# A nanobody against a HesB/YadR/YfhF-family protein

The target, a HesB/YadR/YfhF-family protein from Actinomycetes, possibly one domain of it: MLTISESAAEVIKLVLVGGDSSEGSGLRIAPAGDGLQASIASAPEATDQVVEASGIRVFLEEQVAQLLDDKTLDAERDANGELALAVRD

The starting nanobody: QVQLQESGGGLVQAGGSLRLSCAVSGSTRSILIMDWYRQAPGKQRELVASLYRNGRTDYADSVKGRFTITRDNAKNTVYLQMNSLKPEDTAVYYCHATRLASLAPLELRSYWGQGTQVTVSS

Predicted complex (target, then binder):
């Protein structure tokens, strides 16, 4: 199961509030091209794995849930100040 | 788009105080985090203080208890109050914003001011 760090959960909370997202919304992670893409979704898809932490929900596309098993979703700032969600071991 | 303009830098003696201002314009409703960074000559840029939209603040250990980040929403201005200044606080101070640009796909954008010089003499 994907672990969600406190810093990632705080970023997701800020985004959900800042985007005026509906109750039940969460961060959805799905395949896009050769990688993964995160989006705010109002609900999980039927086959998504739902991970709850710190008052937020993450929806993992079925194959993504297997790929990210035993990983951690974290929030990082790069050298240019860009804040991003990133997966780590 | 977001534009950030710093002011209030200058020369001050050790032990003194300065208040930096960051005027914020553009798409201000979508800003999630306002930060102050600083960069001393020959050093990497470092995060000094953060103010989150929900009111939470964070500070670098080197400035805790001496610096305070605040916001005046009516003026769209963020401040850094710097007290008990030390020579090691000498740097260019930058205002920085993280803006929510898109929900699907999730996009967060970074914006920087031009910087203001703070020089603390011994």
């Amino acid at each position: 199961m994907l672990t969600i760090s406190e810093s990632a959960a705080e970023v997701i909370k800020l985004v959900l509030v800042g985007g005026d997202s509906s109750e039940g919304s969460g961060l959805r992670i799905a395949p896009a091209g050769d990688g993964l893409q995160a989006s705010i979704a109002s609900a999980p898809e039927a086959t998504d794995q739902v991970v709850e932490a710190s008052g937020i929900r993450v929806f993992l596309e079925e194959q993504v849930a297997q790929l990210l098993d035993d990983k951690t979703l974290d929030a990082e700032r790069d050298a240019n100040g860009e804040l991003a969600l990133a997966v780590r071991d | 788009q977001v534009q950030l303009q710093e002011s209030g830098g200058g020369l001050v003696q050790a032990g003194g105080s300065l208040r930096l201002s960051c005027a914020v314009s553009g798409s201000t409703r979508s800003i999630l985090i306002m930060d102050w960074y600083r960069q001393a000559p020959g050093k990497q840029r470092e995060l000094v203080a953060s103010l989150y939209r929900n009111g939470r603040t964070d500070y670098a250990d080197s400035v805790k208890g001496r610096f305070t980040i605040t916001r005046d929403n009516a003026k769209n201005t963020v401040y850094l109050q710097m007290n008990s200044l030390k020579p090691e606080d000498t740097a260019v101070y930058y205002c920085h914003a993280t803006r929510l640009a898109s929900l699907a796909p999730l996009e967060l954008r970074s914006y920087w001011g031009q910087g203001t010089q703070v020089t603390v003499s011994s």

The site combines a target helix carrying E10, V11, L14, V15 and V17 to G19, a strand running from Q37 to I40, and a turn and its flanking strands from R77 to L85. The nanobody's CDR1 and CDR2 meet the helix, CDR3 pairs with the strand, and its framework lies near the turn. Both chains are numbered sequentially, without an antibody numbering scheme.

Nothing here was measured: all structures and effects on binding are model predictions. Each candidate is compared with the template, the best design up to that point.

## Target R77 and the helix

The first candidate combines D35G in CDR1 with R53Y in CDR2 and is predicted to destabilize the complex severely. In the template, D35 forms a salt bridge with target R77, while R53 only grazes target L14 and G18. Glycine cannot make that bridge, a plausible cause, but the replacements are not separated and the candidate has no reliable pose to inspect.

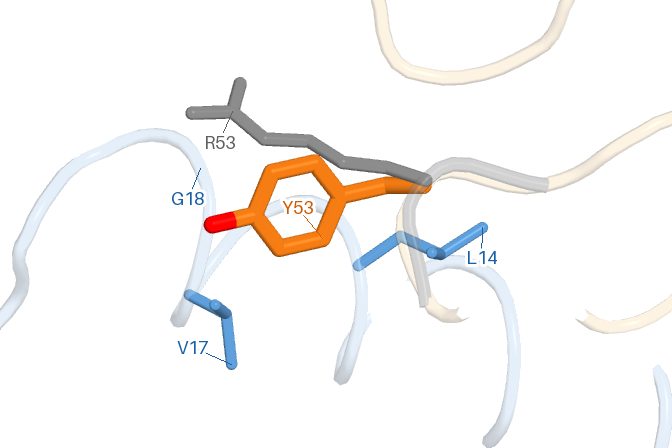
R53Y, laid onto the template's pose near target L14, V17 and G18, with the old side chain gray, the new one orange and target residues blue. Only one of the repeated predictions is pictured each time, with dashes for its possible hydrogen bonds; only those that persist from model to model count as bonds in the text.

## CDR3 along the target's strand

L106V, in CDR3, is predicted to diminish binding sharply. The leucine rests against target V15 while its backbone hydrogen-bonds to that of target A38. Valine is shorter and branches closer to the backbone, so it may not reach the helix from the strand, though the model gives no dependable pose to check.

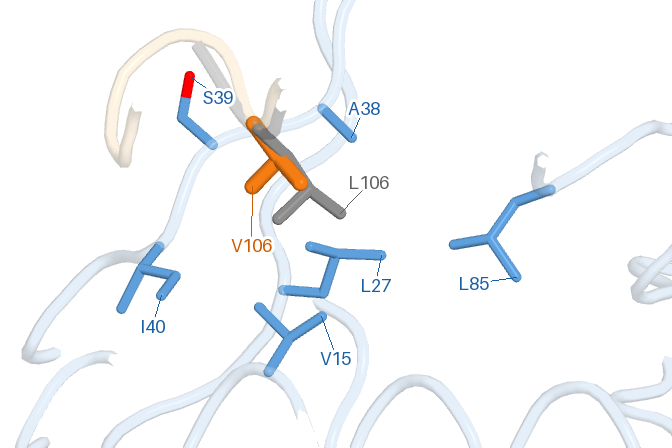
L106V with target V15, L27, A38, S39, I40 and L85.

At nearby position 103, L103H is predicted to destabilize the complex. Like leucine, histidine touches target G19 and I40 and keeps the backbone hydrogen bond to I40. Farther away, binder L47 loses contact with target R77. The unchanged local contacts leave the decline unexplained.

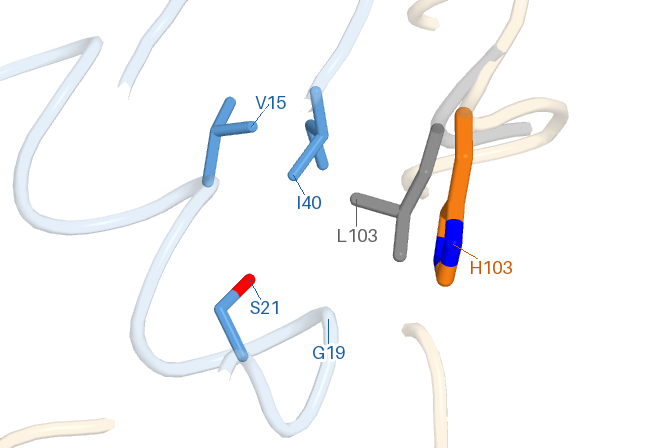
L103H beside target G19 and I40.

L103M leaves predicted binding essentially unchanged. Methionine reproduces leucine's packing against target G19 and I40, and the backbone bond persists. One flexible, nonpolar side chain apparently substitutes for another. The starting design remains the template.

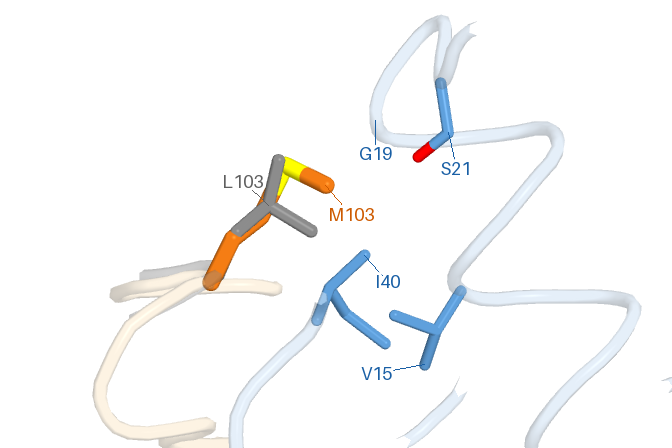
L103M beside target G19 and I40.

With L103E, the complex is predicted to be strongly destabilized. No credible pose emerges to compare with leucine's. A carboxylate beside target G19 and I40 would probably give up water without gaining a charged partner.

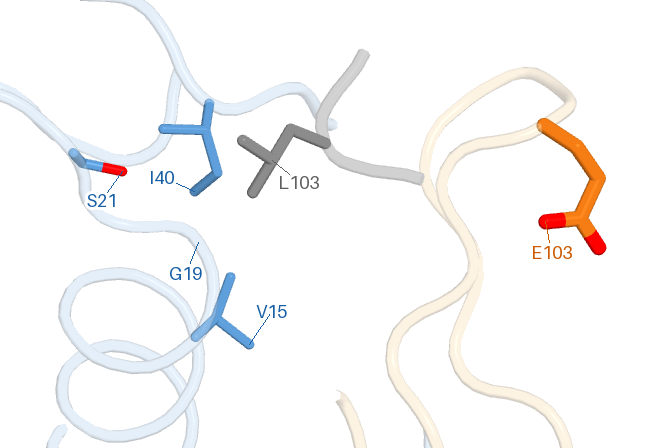
L103E, laid onto the template's pose near target G19 and I40.

## Around target L83 and the helix face

T98I, in CDR3, is predicted to boost binding greatly. Both threonine and isoleucine lie against target L83, and binder N54 now also touches target L14. Isoleucine keeps threonine's branched shape but trades the hydroxyl for hydrocarbon, which likely suits a leucine neighbor better. This candidate becomes the template.

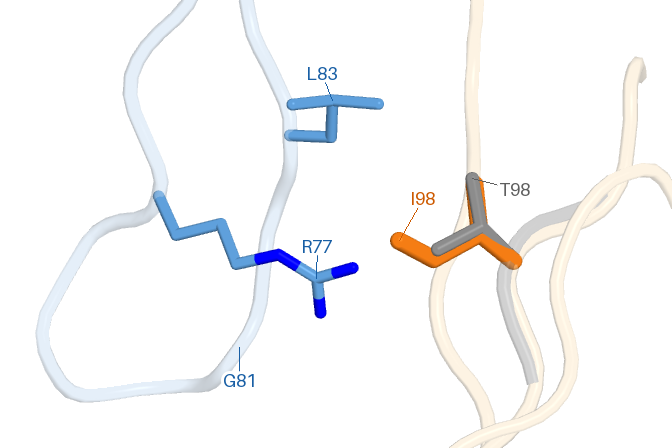
T98I with target R77, G81 and L83.

L108F, also in CDR3, has little predicted effect on binding. Leucine touches target L83; the phenyl ring reaches V11 and V15 too, and binder S110 gains a hydrogen bond to target E82. However, binder L32 leaves target V15, binder L103 leaves G19, and binder H96 loses its hydrogen bond to the G81 backbone. Gains and losses seem to cancel, and L108 stays.

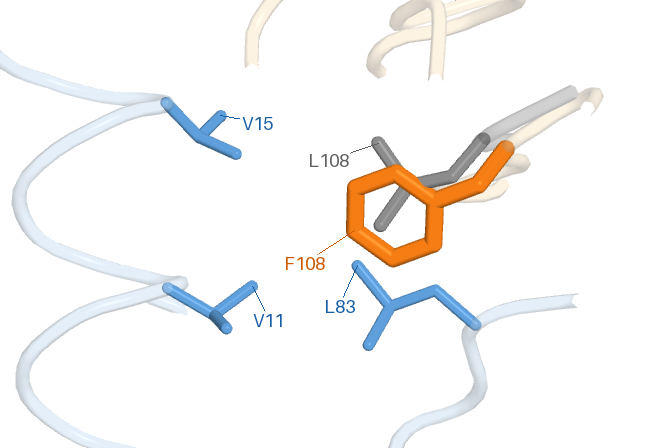
L108F with target V11, V15 and L83.

In CDR1, L32I is predicted to diminish binding. Leucine spans target L14 and V15, whereas isoleucine retains only L14. Binder Y52 picks up a contact with target E10, apparently too little to compensate. Since these side chains are isomers, the position of the branch seems to matter.

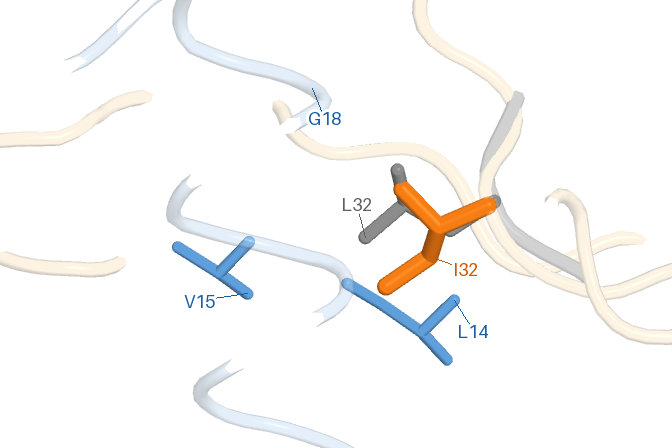
L32I with target L14, V15 and G18.

The CDR2 replacement R56L is predicted to destabilize the complex. Arginine forms a salt bridge with target E10, which the shorter, uncharged leucine hardly reaches. Losing that charge pair is the likely cost.

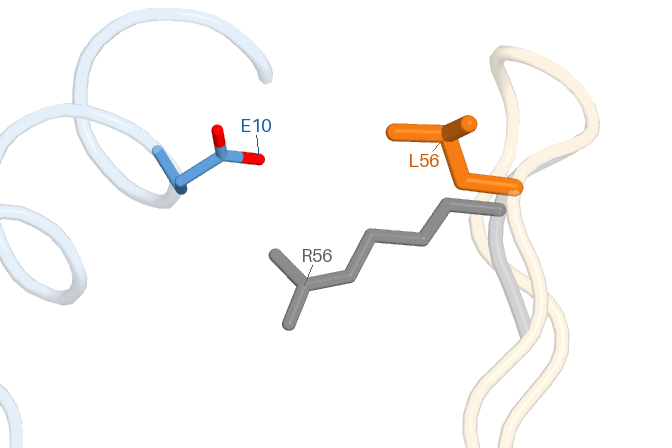
R56L opposite target E10.

## The CDR3 tip and its return past E82

Together, L103T and A104D are predicted to stabilize the complex. Threonine gives up leucine's contact with target G19 but keeps the packing and backbone bond with I40. Where alanine only brushed target S39 and I40, aspartate lies against S39 and hydrogen-bonds to it. Binder L100 also gains target G18, and binder L106 packs against A38. The loop may sit more snugly, though neither replacement can be credited alone. Both enter the template.

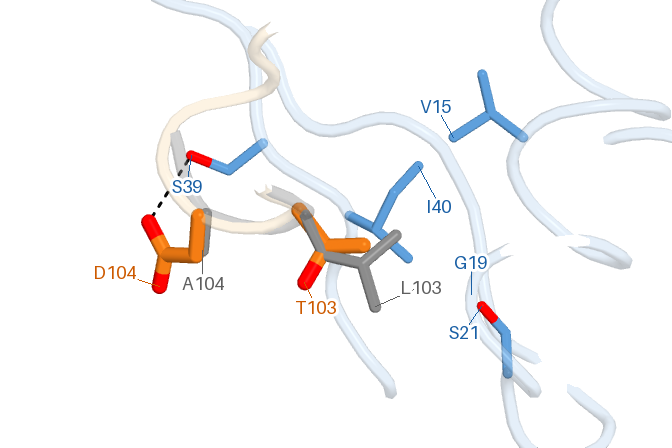
L103T and A104D with target G19, S39 and I40.

P105A is predicted to diminish binding substantially. Alanine still touches target Q37, as proline does, but neighboring binder D104 loses both its packing and its hydrogen bond with target S39. Proline restricts backbone rotation, so it probably holds the loop in shape along the strand.

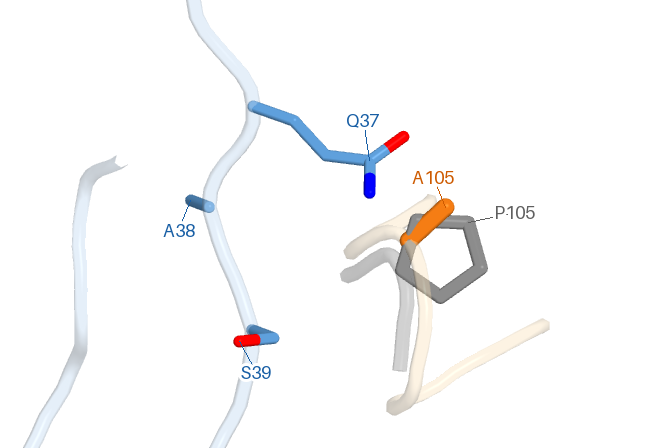
P105A with target Q37, A38 and S39.

Near the end of CDR3, S110D is predicted to destabilize the complex. Serine sits against target E82; aspartate does too, bringing negative charges together. Binder D104 loses its bond to target S39, and binder L47 and W112 lose packing against target R77 and N80, respectively. Repulsion may be nudging the partners out of alignment.

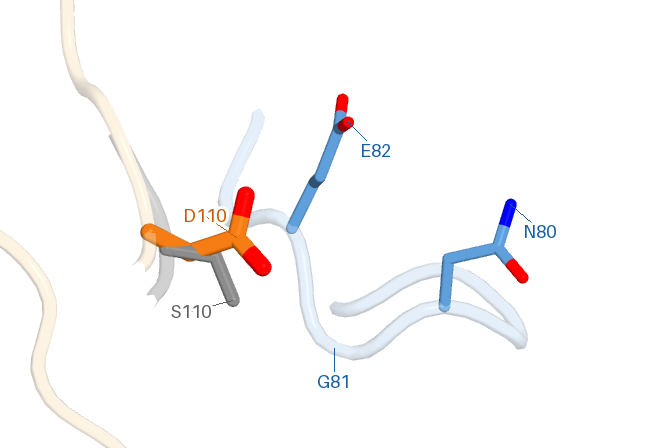
S110D with target N80, G81 and E82.

## CDR1 and CDR2 against L14

R53I is predicted to boost binding. Arginine makes only glancing contact with target L14 and G18, while isoleucine settles against L14 and V17. A compact hydrocarbon side chain plausibly fits this greasy part of the helix better. The gain comes despite loss of the hydrogen bond between binder D104 and target S39, suggesting that bond is dispensable. R53I is carried forward.

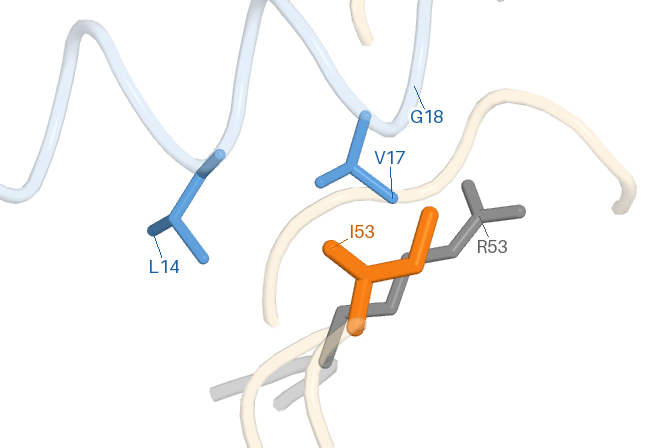
R53I with target L14, V17 and G18.

For I33Y in CDR1, the prediction is a large drop in binding. Isoleucine packs against target L14, but the tyrosine candidate cannot be placed with confidence. The ring may be too bulky for the space between the helix and the turn.

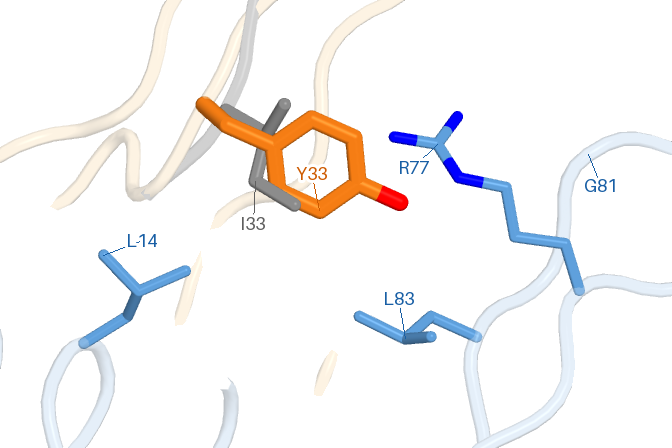
I33Y, laid onto the template's pose near target L14, R77, G81 and L83.

## The helix, strand and turn together

Pairing N54F in CDR2 with S110Y in CDR3 is predicted to destabilize the complex. Phenylalanine turns a faint contact with target L14 into real packing. Tyrosine keeps serine's contact with target E82 and adds a hydrogen bond to the L83 backbone. Yet binder I98 leaves target L83, binder L100 leaves V15, and binder H96 loses its bond to G81. Either ring, or both, may be displacing established contacts.

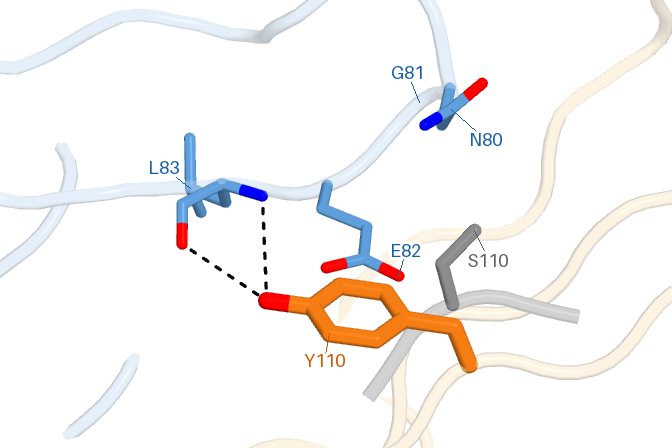
S110Y with target N80, G81, E82 and L83.

L106E is predicted to diminish binding drastically. Leucine's packing against target V15 and A38 and its backbone bond to A38 disappear. Glutamate instead touches target I40 and hydrogen-bonds to its backbone. Binder T103 loses its hold on I40, and binder P105 takes over from D104 against target S39, as though the loop has slipped. With the valine result, this suggests position 106 needs both leucine's reach and its nonpolar character.

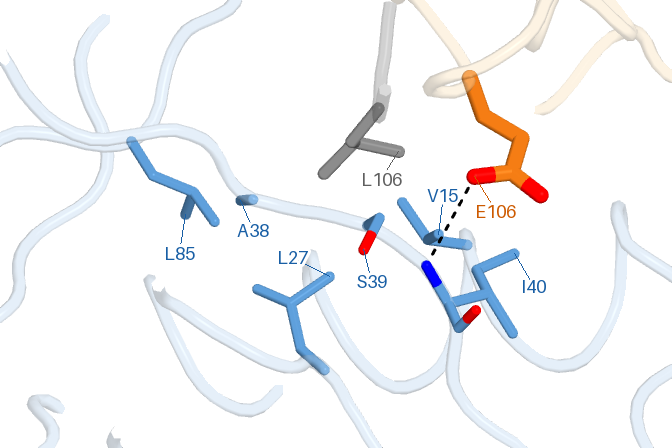
L106E with target V15, A38, S39 and I40.

L108Y is predicted to destabilize the complex. Tyrosine adds target V15 to leucine's L83 contact, and binder I33 gains target R77. Meanwhile, binder L32 leaves target L14, binder S110 leaves E82, and the bond from binder H96 to target G81 breaks. Since phenylalanine is tolerated, the extra hydroxyl may be unwelcome in these nonpolar surroundings.

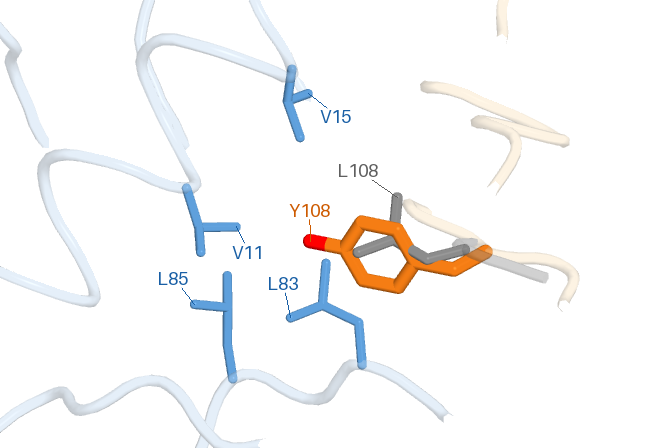
L108Y with target V11, V15, L83 and L85.

The CDR3 pair L100Q and R109S is predicted to diminish binding steeply. Leucine 100 packs against target V15 and G18; glutamine keeps G18 but replaces the V15 packing with hydrogen bonds to the V15 and G19 backbone. Position 109 scarcely meets target E82 with either residue. Binder P105 and L106 find additional contacts, but the binder's H96 and T103 lose their bonds to target G81 and I40, and its I53 leaves L14. L100Q is the likelier cause, though it is not tested alone.

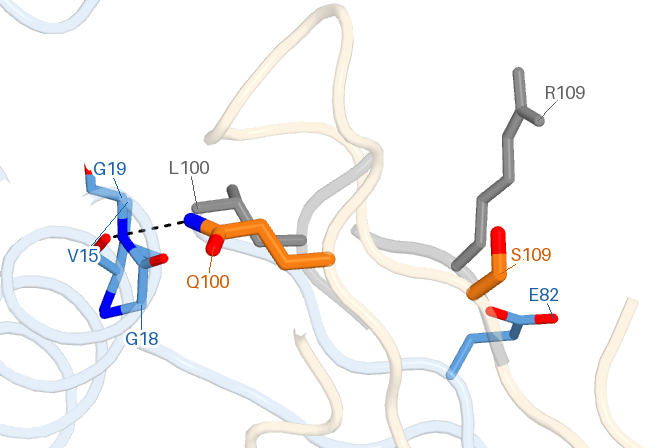
L100Q and R109S with target V15, G18, G19 and E82.

With Y52H in CDR2, predicted binding holds about steady. Histidine keeps tyrosine's contact with target L14 and adds packing and a hydrogen bond with E10, while binder N54 closes in on L14. The new bond may merely repay the cost of stripping water from polar groups. The template keeps Y52.

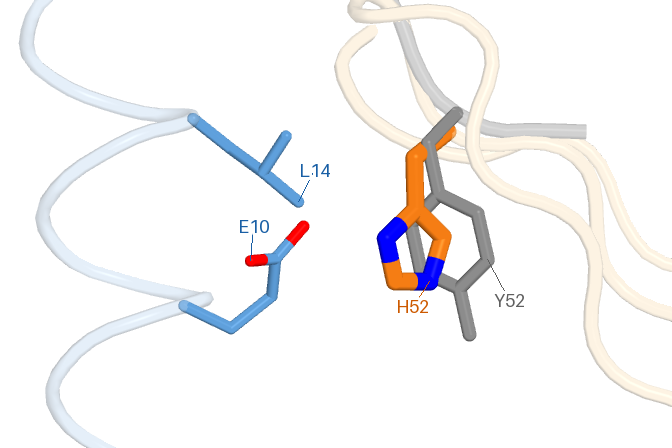
Y52H with target E10 and L14.

## What the target asks of a binder

The best design carries R53I, T98I, L103T and A104D. It has a confidently modelled interface and is predicted to bind far better than the starting nanobody.

Its sequence: QVQLQESGGGLVQAGGSLRLSCAVSGSTRSILIMDWYRQAPGKQRELVASLYINGRTDYADSVKGRFTITRDNAKNTVYLQMNSLKPEDTAVYYCHAIRLASTDPLELRSYWGQGTQVTVSS

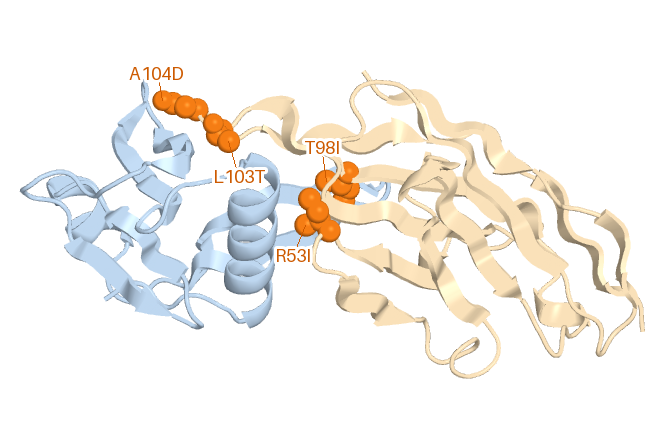
The final complex, with the target pale blue, the binder pale orange and side chains that differ from the start shown as orange spheres.

The predictions favor well-fitted aliphatic side chains over the target's nonpolar patch: binder L32, I33 and I53 around target L14, binder L100 and L106 against V15, and binder I98 and L108 against L83. Phenylalanine is tolerated at binder position 108, as is histidine in place of Y52.

Along the target's strand, they favor a CDR3 with P105 that keeps backbone bonds from binder positions 103 and 106 to target I40 and A38, with T103 and D104 preferred as a pair. Around the edges, they favor retaining binder R56 opposite target E10 and, less directly, binder D35 opposite R77. The final model also keeps binder Y37 bonded to target R77, and binder R45, H96 and W112 bonded to the backbone of the target's turn.

The predictions argue against glutamate at binder positions 103 and 106, histidine at 103, shortening L106, changing the branching of L32, tyrosine at 33 or 108, and an acid facing target E82. Added bulk or a new hydrogen bond is not enough when it displaces contacts that already fit.